The target is UreE, a urease accessory protein from Paenibacillus, or possibly one domain of it. The site consists of short strands, their neighbouring loops and the N-terminus, and it mixes nonpolar side chains with charged ones.

Target sequence: MIIEQIVGNLDRLDPEEIKKRHTEKVYLESSDLVKRIQRVKTDHGKEIGIRLKDPRDLVAGDILYMDDTNMIVIDVLSDDLIVIRPRSLKEMGTIAHQLGNRHLPAQFEGDEMLVQYDYLVEELLMQLGIPYQREERKVKQAFRHIGHSHG

The starting design is an 83-residue minibinder that meets the site with its second and third helices.

Starting sequence: SLEALKKKYKGYSLEQLLAEDQEVMEELLKEAYEQIAEEYRRAGSTDSPEVTEAKIRRDVADLGAFTYRLYLEEYMEVWRSQQ

Backbone model:
């Protein structure tokens, strides 16, 4: 089976359309979401080739295949993250500037800034006194530097 | 889907189908090369640059062969259905 385009995403599918189908999953590391050509395996052991002409990244919940009774869906494995909870715009600006100087990509969820675990980042946050927590979390999209979003 | 491919490529020769695939594959394999090379760099191998380059090119070629075989299987089915 070769996948040349994404059919849709679970976020945009009615719950009844999800419920009526058997769901096979392709578990990806978040770093694999940027790969437009890759060899993957479903949780049922089916080997699939992904070969996307569209220059967009894969995201969690992307539907690779769908018929009336079955679908194959992307699920993203957890990352070991630092979840940064700045108390002010000044703290957010300070840490964002420091991470930018280190070329470390980040994601934002509400008031939280997410980065992949790095002991130097943890040391920096302790030194700055900025609240954070280390936790495992599934991200919806890949961590990317600005200017590398299309390969 | 197979039905969409049959409609899109109606009347194509095998040579025309393979030529269209080659252009898509060249684009994607250039991207794959850069991604695979980055993965080797981050892994911190002790191999020489020449050995590392050979491994990168092998992994890119293996990916290309795998996806091309799957592509060919679908388009061969389309092409046979038009004979």
């Amino acid at each position: 089976m070769i996948i040349e385009q994404i059919v849709g995403n679970l976020d945009r599918l009615d719950p009844e359309e999800i419920k009526k189908r058997h769901t096979e999953k392709v578990y990806l590391e978040s770093s694999d979401l940027v790969k437009r050509i890759q060899r993957v395996k479903t949780d049922h052991g089916k080997e699939i080739g992904i070969r996307l002409k569209d220059p967009r990244d894969l995201v969690a919940g992307d539907i690779l295949y769908m018929d009336d009774t079955n679908m194959i869906v992307i699920d993203v494995l957890s990352d070991d993250l630092i979840v940064i909870r700045p108390r002010s715009l000044k703290e957010m600006g300070t840490i964002a500037h420091q991470l930018g100087n280190r070329h470390l990509p980040a994601q934002f969820e509400g008031d939280e800034m997410l980065v992949q675990y790095d002991y130097l980042v943890e040391e920096l946050l302790m030194q700055l006194g900025i609240p954070y927590q280390r936790e495992e979390r599934k991200v919806k999209q890949a961590f990317r530097h600005i200017g590398h979003s299309h390969g | 889907s197979l039905e969409a491919l049959k409609k899109k490529y109606k009347g194509y020769s095998l040579e025309q189908l393979l030529a269209e695939d080659q252009e898509v594959m060249e684009e994607l394999l250039k991207e794959a090369y850069e991604q695979i090379a980055e993965e080797y760099r981050r892994a911190g191998s002790t191999d020489s640059p020449e050995v590392t380059e050979a491994k990168i090119r092998r992994d890119v070629a293996d990916l290309g062969a795998f996806t091309y075989r799957l592509y060919l299987e679908e388009y061969m089915e389309v092409w046979r259905s038009q004979q």

All structures and binding changes here come from computer prediction, with nothing measured. Each trial mutates the parent sequence, meaning the best design so far. Residues belong to the binder unless marked as the target's.

Trial 1 makes E73Q in helix 3, where the glutamate has no steady contact with the target. So, E73Q versus the parent sequence: the variant is predicted to bind far more weakly, and is dropped. It has no reliable placement on the target, a result the contacts do not explain.

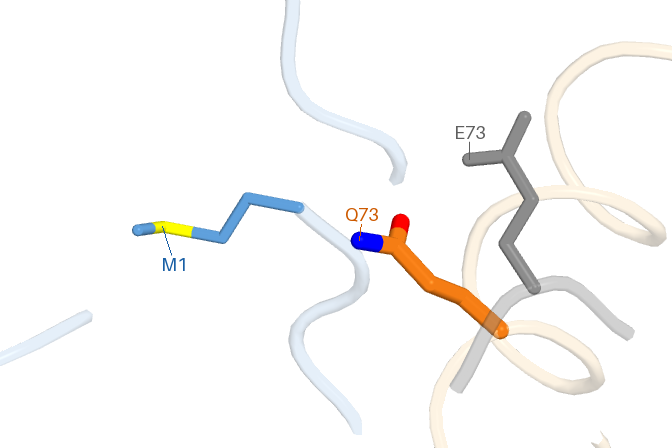
E73Q is overlaid on the parent pose near target M1, with the old side chain gray, the new one orange and the target residue blue. Dashes in these pictures mark polar contacts in a single prediction; the text goes by what most predictions agree on, which may be fewer bonds.

Trial 2 makes E31T in helix 2, where the glutamate forms a salt bridge with target R36. Taken alone, this mutation is expected to loosen binding greatly, and the parent stays. The binding pose becomes uncertain. Threonine is short and neutral, so it probably cannot replace the charge pair.

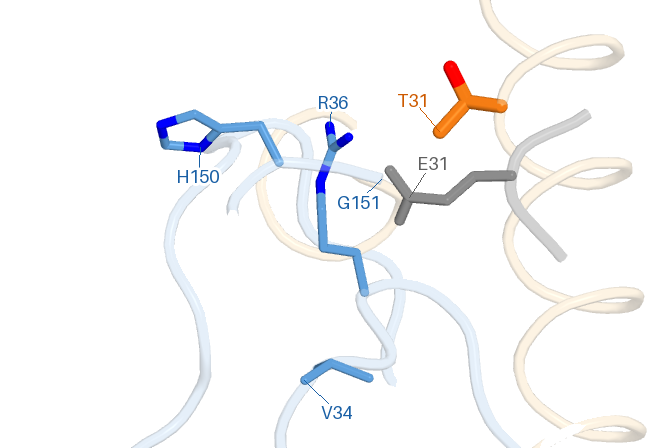
E31T is overlaid on the parent pose beside target V34, R36, H150 and G151.

Trial 3, E31H, replaces the same partner of target R36. Predicted binding strength is far lower than for the parent sequence, which again stays. No dependable pose emerges. Histidine is larger than threonine but mostly uncharged, so the two results suggest that negative charge matters here.

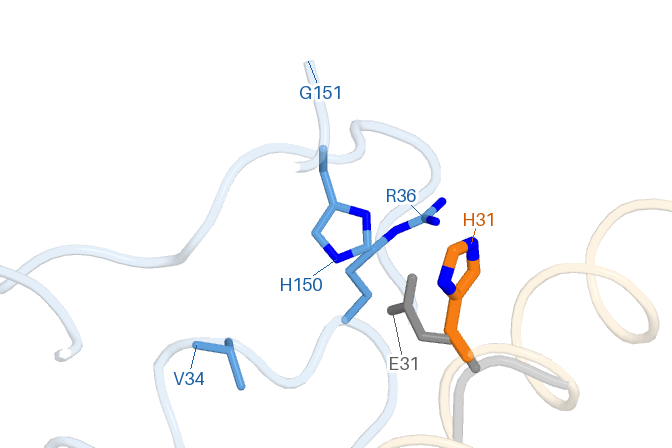
E31H appears with target V34, R36, H150 and G151.

Trial 4 makes F66I in helix 3, where the ring lies against target R39, E47, I48 and G49. Against the parent sequence, the variant has much weaker modelled binding and is set aside. Its placement is unresolved. A branched isoleucine, though also hydrophobic, probably cannot cover these strands as a flat ring does.

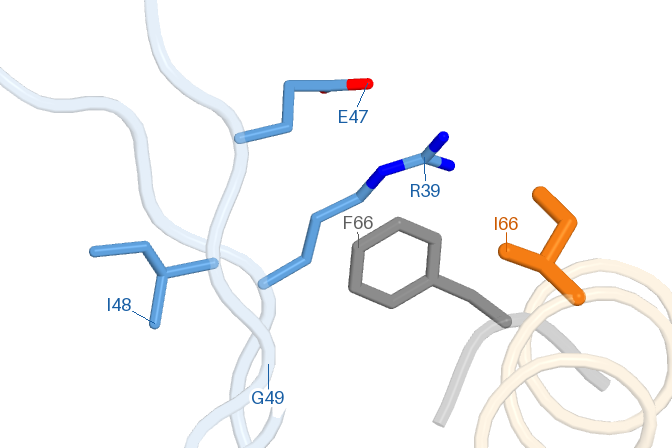
F66I is overlaid on the parent pose against target R39, E47, I48 and G49.

Trial 5 makes A32R in helix 2, where the alanine just grazes target I37. On its own, the mutation is predicted to weaken binding sharply, and it is not kept. The variant finds no convincing pose, perhaps because a long, charged arginine cannot fit where a methyl group sat.

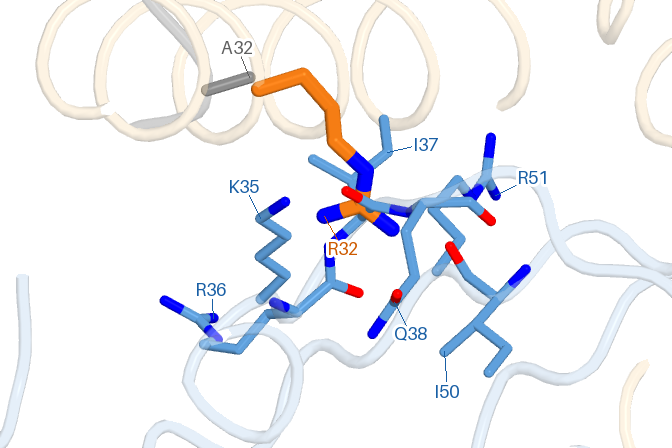
A32R is overlaid on the parent pose among target K35, R36, I37, Q38, I50 and R51.

Trial 6 makes E39W in helix 2. The glutamate pairs with target K35 but also sits near the like charge of target D32. Computed binding seems far weaker than for the parent sequence, so the glutamate remains. The resulting pose is unreliable, and one plausible cause is the bulk of tryptophan in this polar spot.

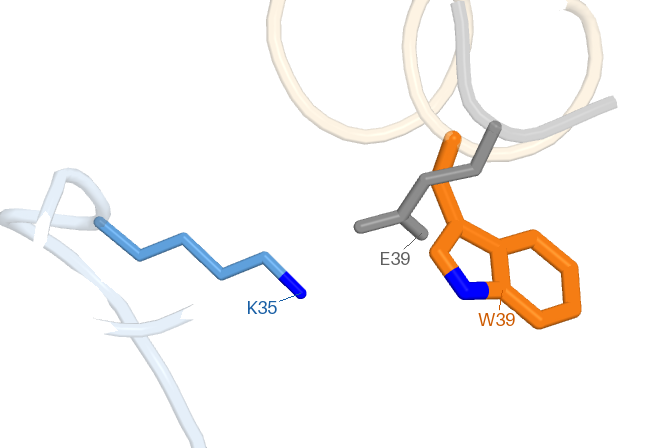
E39W is overlaid on the parent pose next to target K35.

Trial 7 makes K30P in helix 2, at a lysine with no lasting target contact. So, K30P versus the parent sequence: the variant is predicted to bind more tightly, and becomes the parent. P30 makes no steady contact either, but V24 now rests against target R51 and E27 forms a salt bridge with target R36. Proline usually disrupts a helix, since it lacks a backbone NH. Here a local distortion may bring its neighbours closer to the target.

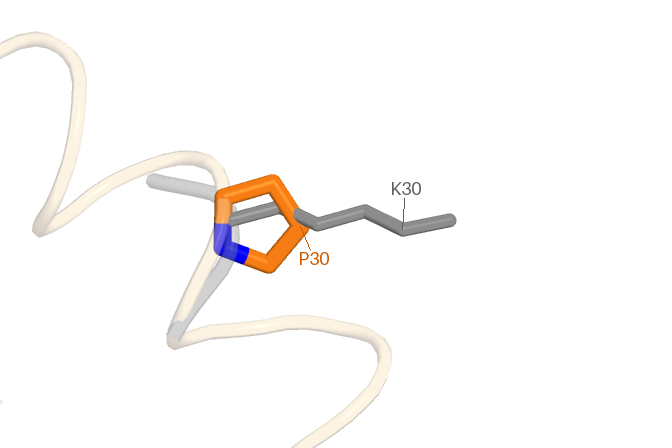
K30P is shown with no target residue near enough to draw.

Trial 8, F66K, returns to the ring covering target R39, E47, I48 and G49. Taken alone, the mutation is expected to make binding much looser, and it is discarded. The variant cannot be placed with confidence. Lysine, like isoleucine, lacks a flat face, and its charge may also repel target R39.

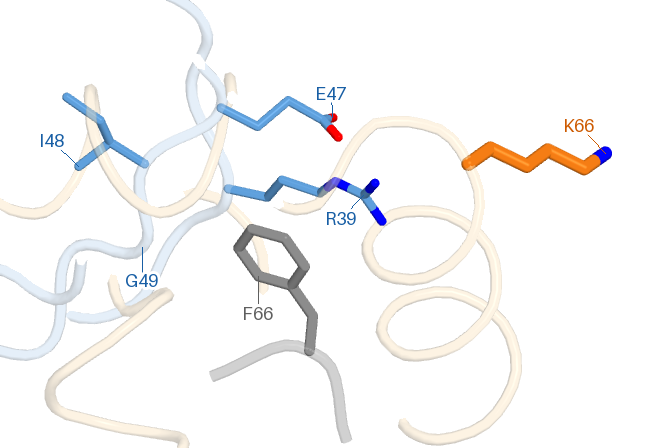
F66K is overlaid on the parent pose with target R39, E47, I48 and G49.

Trial 9 makes D21M in helix 2, where the aspartate forms a salt bridge with target R51. Predicted binding strength is higher than for the parent sequence, so D21M is carried forward with K30P. M21 has no steady target contact, but the binder shifts. E31 now pairs with target R51, and Q35 hydrogen-bonds to the backbone of target R36 and I37. The recent V24 and E27 contacts disappear, as does one between M25 and target I37. The benefit is probably indirect: removing the aspartate may free target R51 for E31.

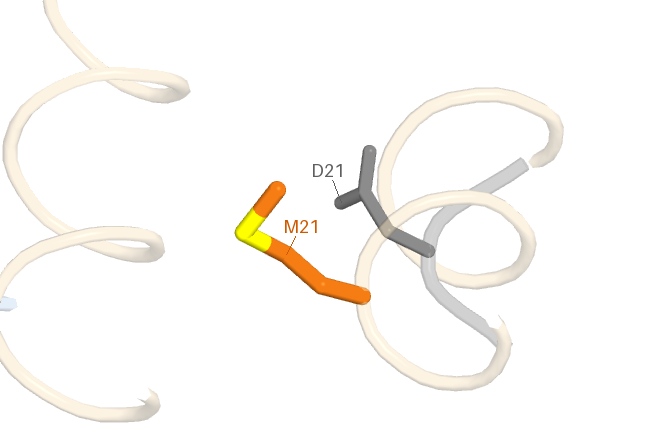
D21M is shown with the old binder overlaid on the new pose and no target residue within drawing range.

Trial 10 makes E39Q, at a glutamate that now simply leans on target K35. Variant versus parent sequence: they are predicted to bind about equally, and the parent stays. Q39 keeps that contact, while E74 loses a hydrogen bond to the backbone of target I2. In this pose the charge at 39 seems dispensable, which fits size being the trouble with tryptophan.

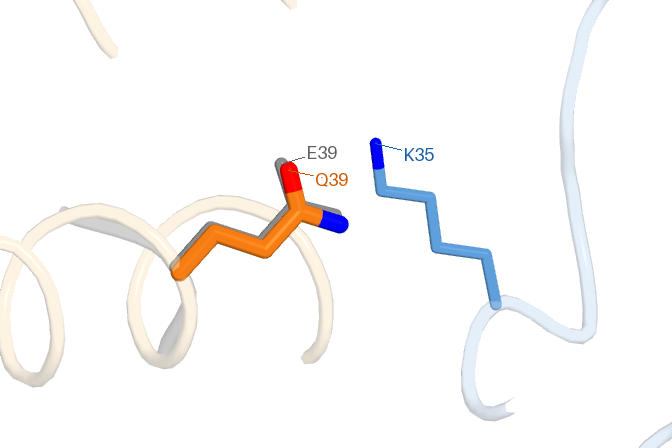
E39Q appears beside target K35.

Trial 11 makes L28D in helix 2, where the leucine sits against target I37 and R51. By itself, this mutation is expected to reduce binding severely, and it is dropped. No trustworthy pose remains. Aspartate could in principle pair with an arginine, but losing nonpolar packing and partly burying a charge probably cost more.

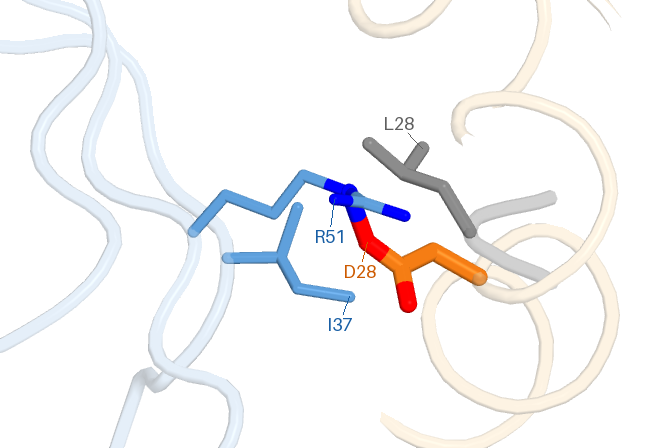
L28D appears with target I37 and R51.

Trial 12, L28F, replaces the same leucine next to target I37 and R51. Modelled binding seems weaker than for the parent sequence, so leucine stays. F28 touches both residues. Elsewhere, R69 gains a salt bridge with target E47, and Y71 trades contact with target E4 for a hydrogen bond to target R51. The penalty is milder than with aspartate, suggesting that the position favors a nonpolar group and that leucine's shape fits better.

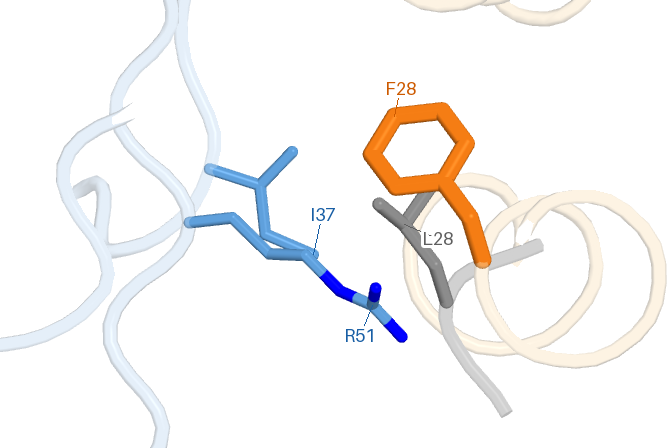
L28F is drawn beside target I37 and R51.

Trial 13 makes T67S in helix 3, where the threonine touches target I2. So, T67S versus the parent sequence: predicted binding is far weaker, and the variant is set aside. S67 has no steady contact and L28 loses target I37, although R69 gains a salt bridge with target E47. Serine is threonine without a methyl group, so nonpolar bulk probably matters here.

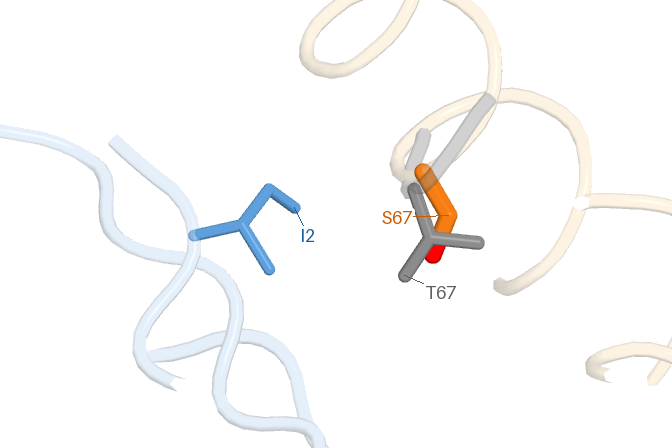
T67S appears near target I2.

Trial 14, F66P, again replaces the ring over target R39, E47, I48 and G49. Taken alone, it is predicted to loosen binding greatly, and phenylalanine remains. The pose is uncertain. Proline may distort helix 3, but the missing aromatic face is the likelier common cause across the three mutations here.

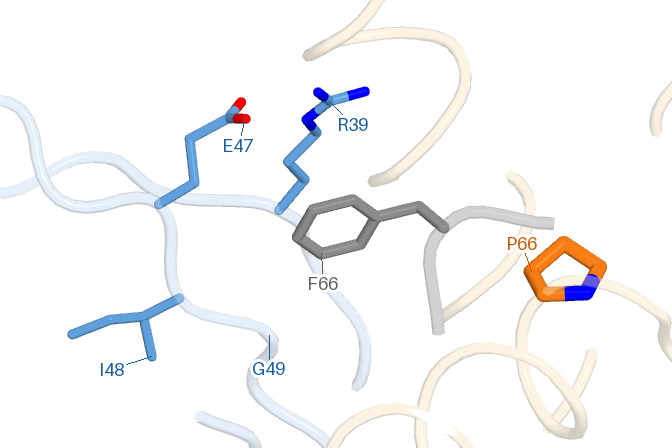
F66P is overlaid on the parent pose beside target R39, E47, I48 and G49.

Trial 15, T67F, revisits the threonine touching target I2. Computed binding strength is higher than for the parent sequence, and the mutation is kept. F67 leaves target I2 and spreads across target I37, Q38, G49, I50 and R51, while R69 pairs with target E47. L28 loses target I37, Y71 loses target E4, and E74 loses its hydrogen bond to target I2. The R69 salt bridge also appears with L28F and T67S, so the ring's broad packing more plausibly explains the gain.

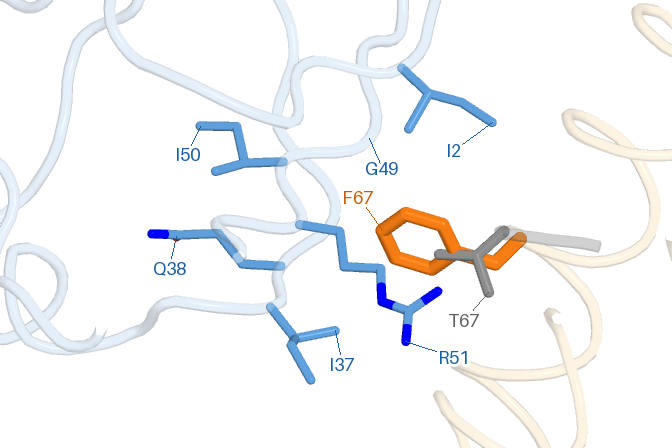
T67F appears among target I2, I37, Q38, G49, I50 and R51.

Trial 16 makes E20K in helix 2, at a glutamate without a steady target partner. Set against the parent sequence, the variant is predicted to bind about the same, and it is not adopted. K20 finds no partner either, which probably explains why reversing the charge matters so little.

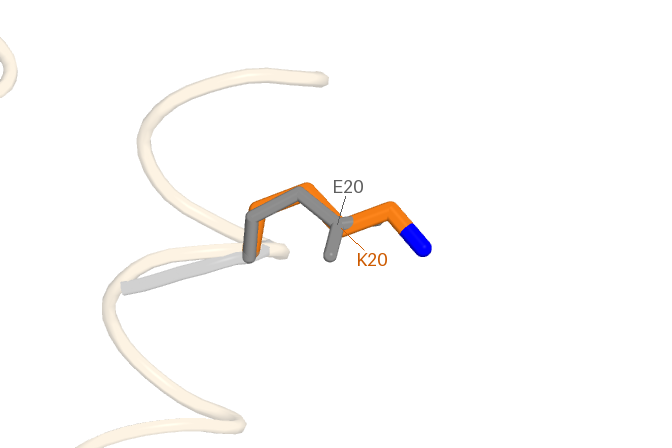
E20K is shown with no target residue close enough to include.

The best design carries K30P, D21M and T67F. It is predicted to bind far better than the starting design, and its interface is modelled with confidence.

Final sequence: SLEALKKKYKGYSLEQLLAEMQEVMEELLPEAYEQIAEEYRRAGSTDSPEVTEAKIRRDVADLGAFFYRLYLEEYMEVWRSQQ

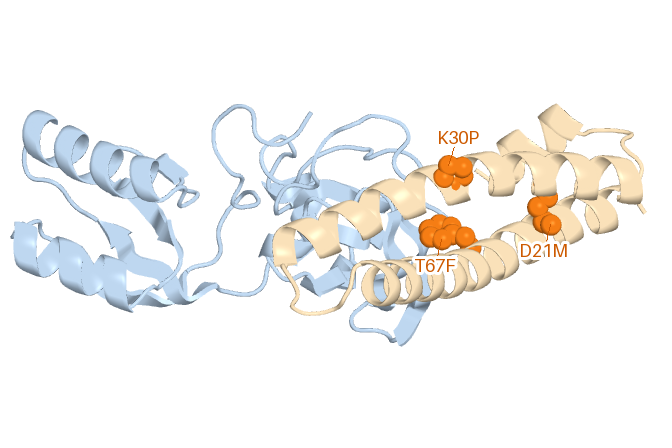
The final complex shows the target in pale blue and the binder in pale orange, with the K30P, D21M and T67F side chains as orange spheres.

For this target, the predictions favor aromatic rings at binder positions 66 and 67, lying across the strands around target G49. Around them, L63 meets target I37 and Q38, while L70 and Y71 cover target I2. On helix 2, they favor leucine at 28 and a negative charge at 31, both against target R51, with Q35 hydrogen-bonding to the target backbone. Position 39 accepts glutamate or glutamine, and P30 and M21 seem to help indirectly.

The predictions argue against removing the ring at 66, shrinking 67, placing an acid or a ring at 28, neutralizing 31, or crowding 32 and 39 with large side chains. They also favor glutamate over glutamine at 73, so a residue with no steady target contact is not necessarily free to change.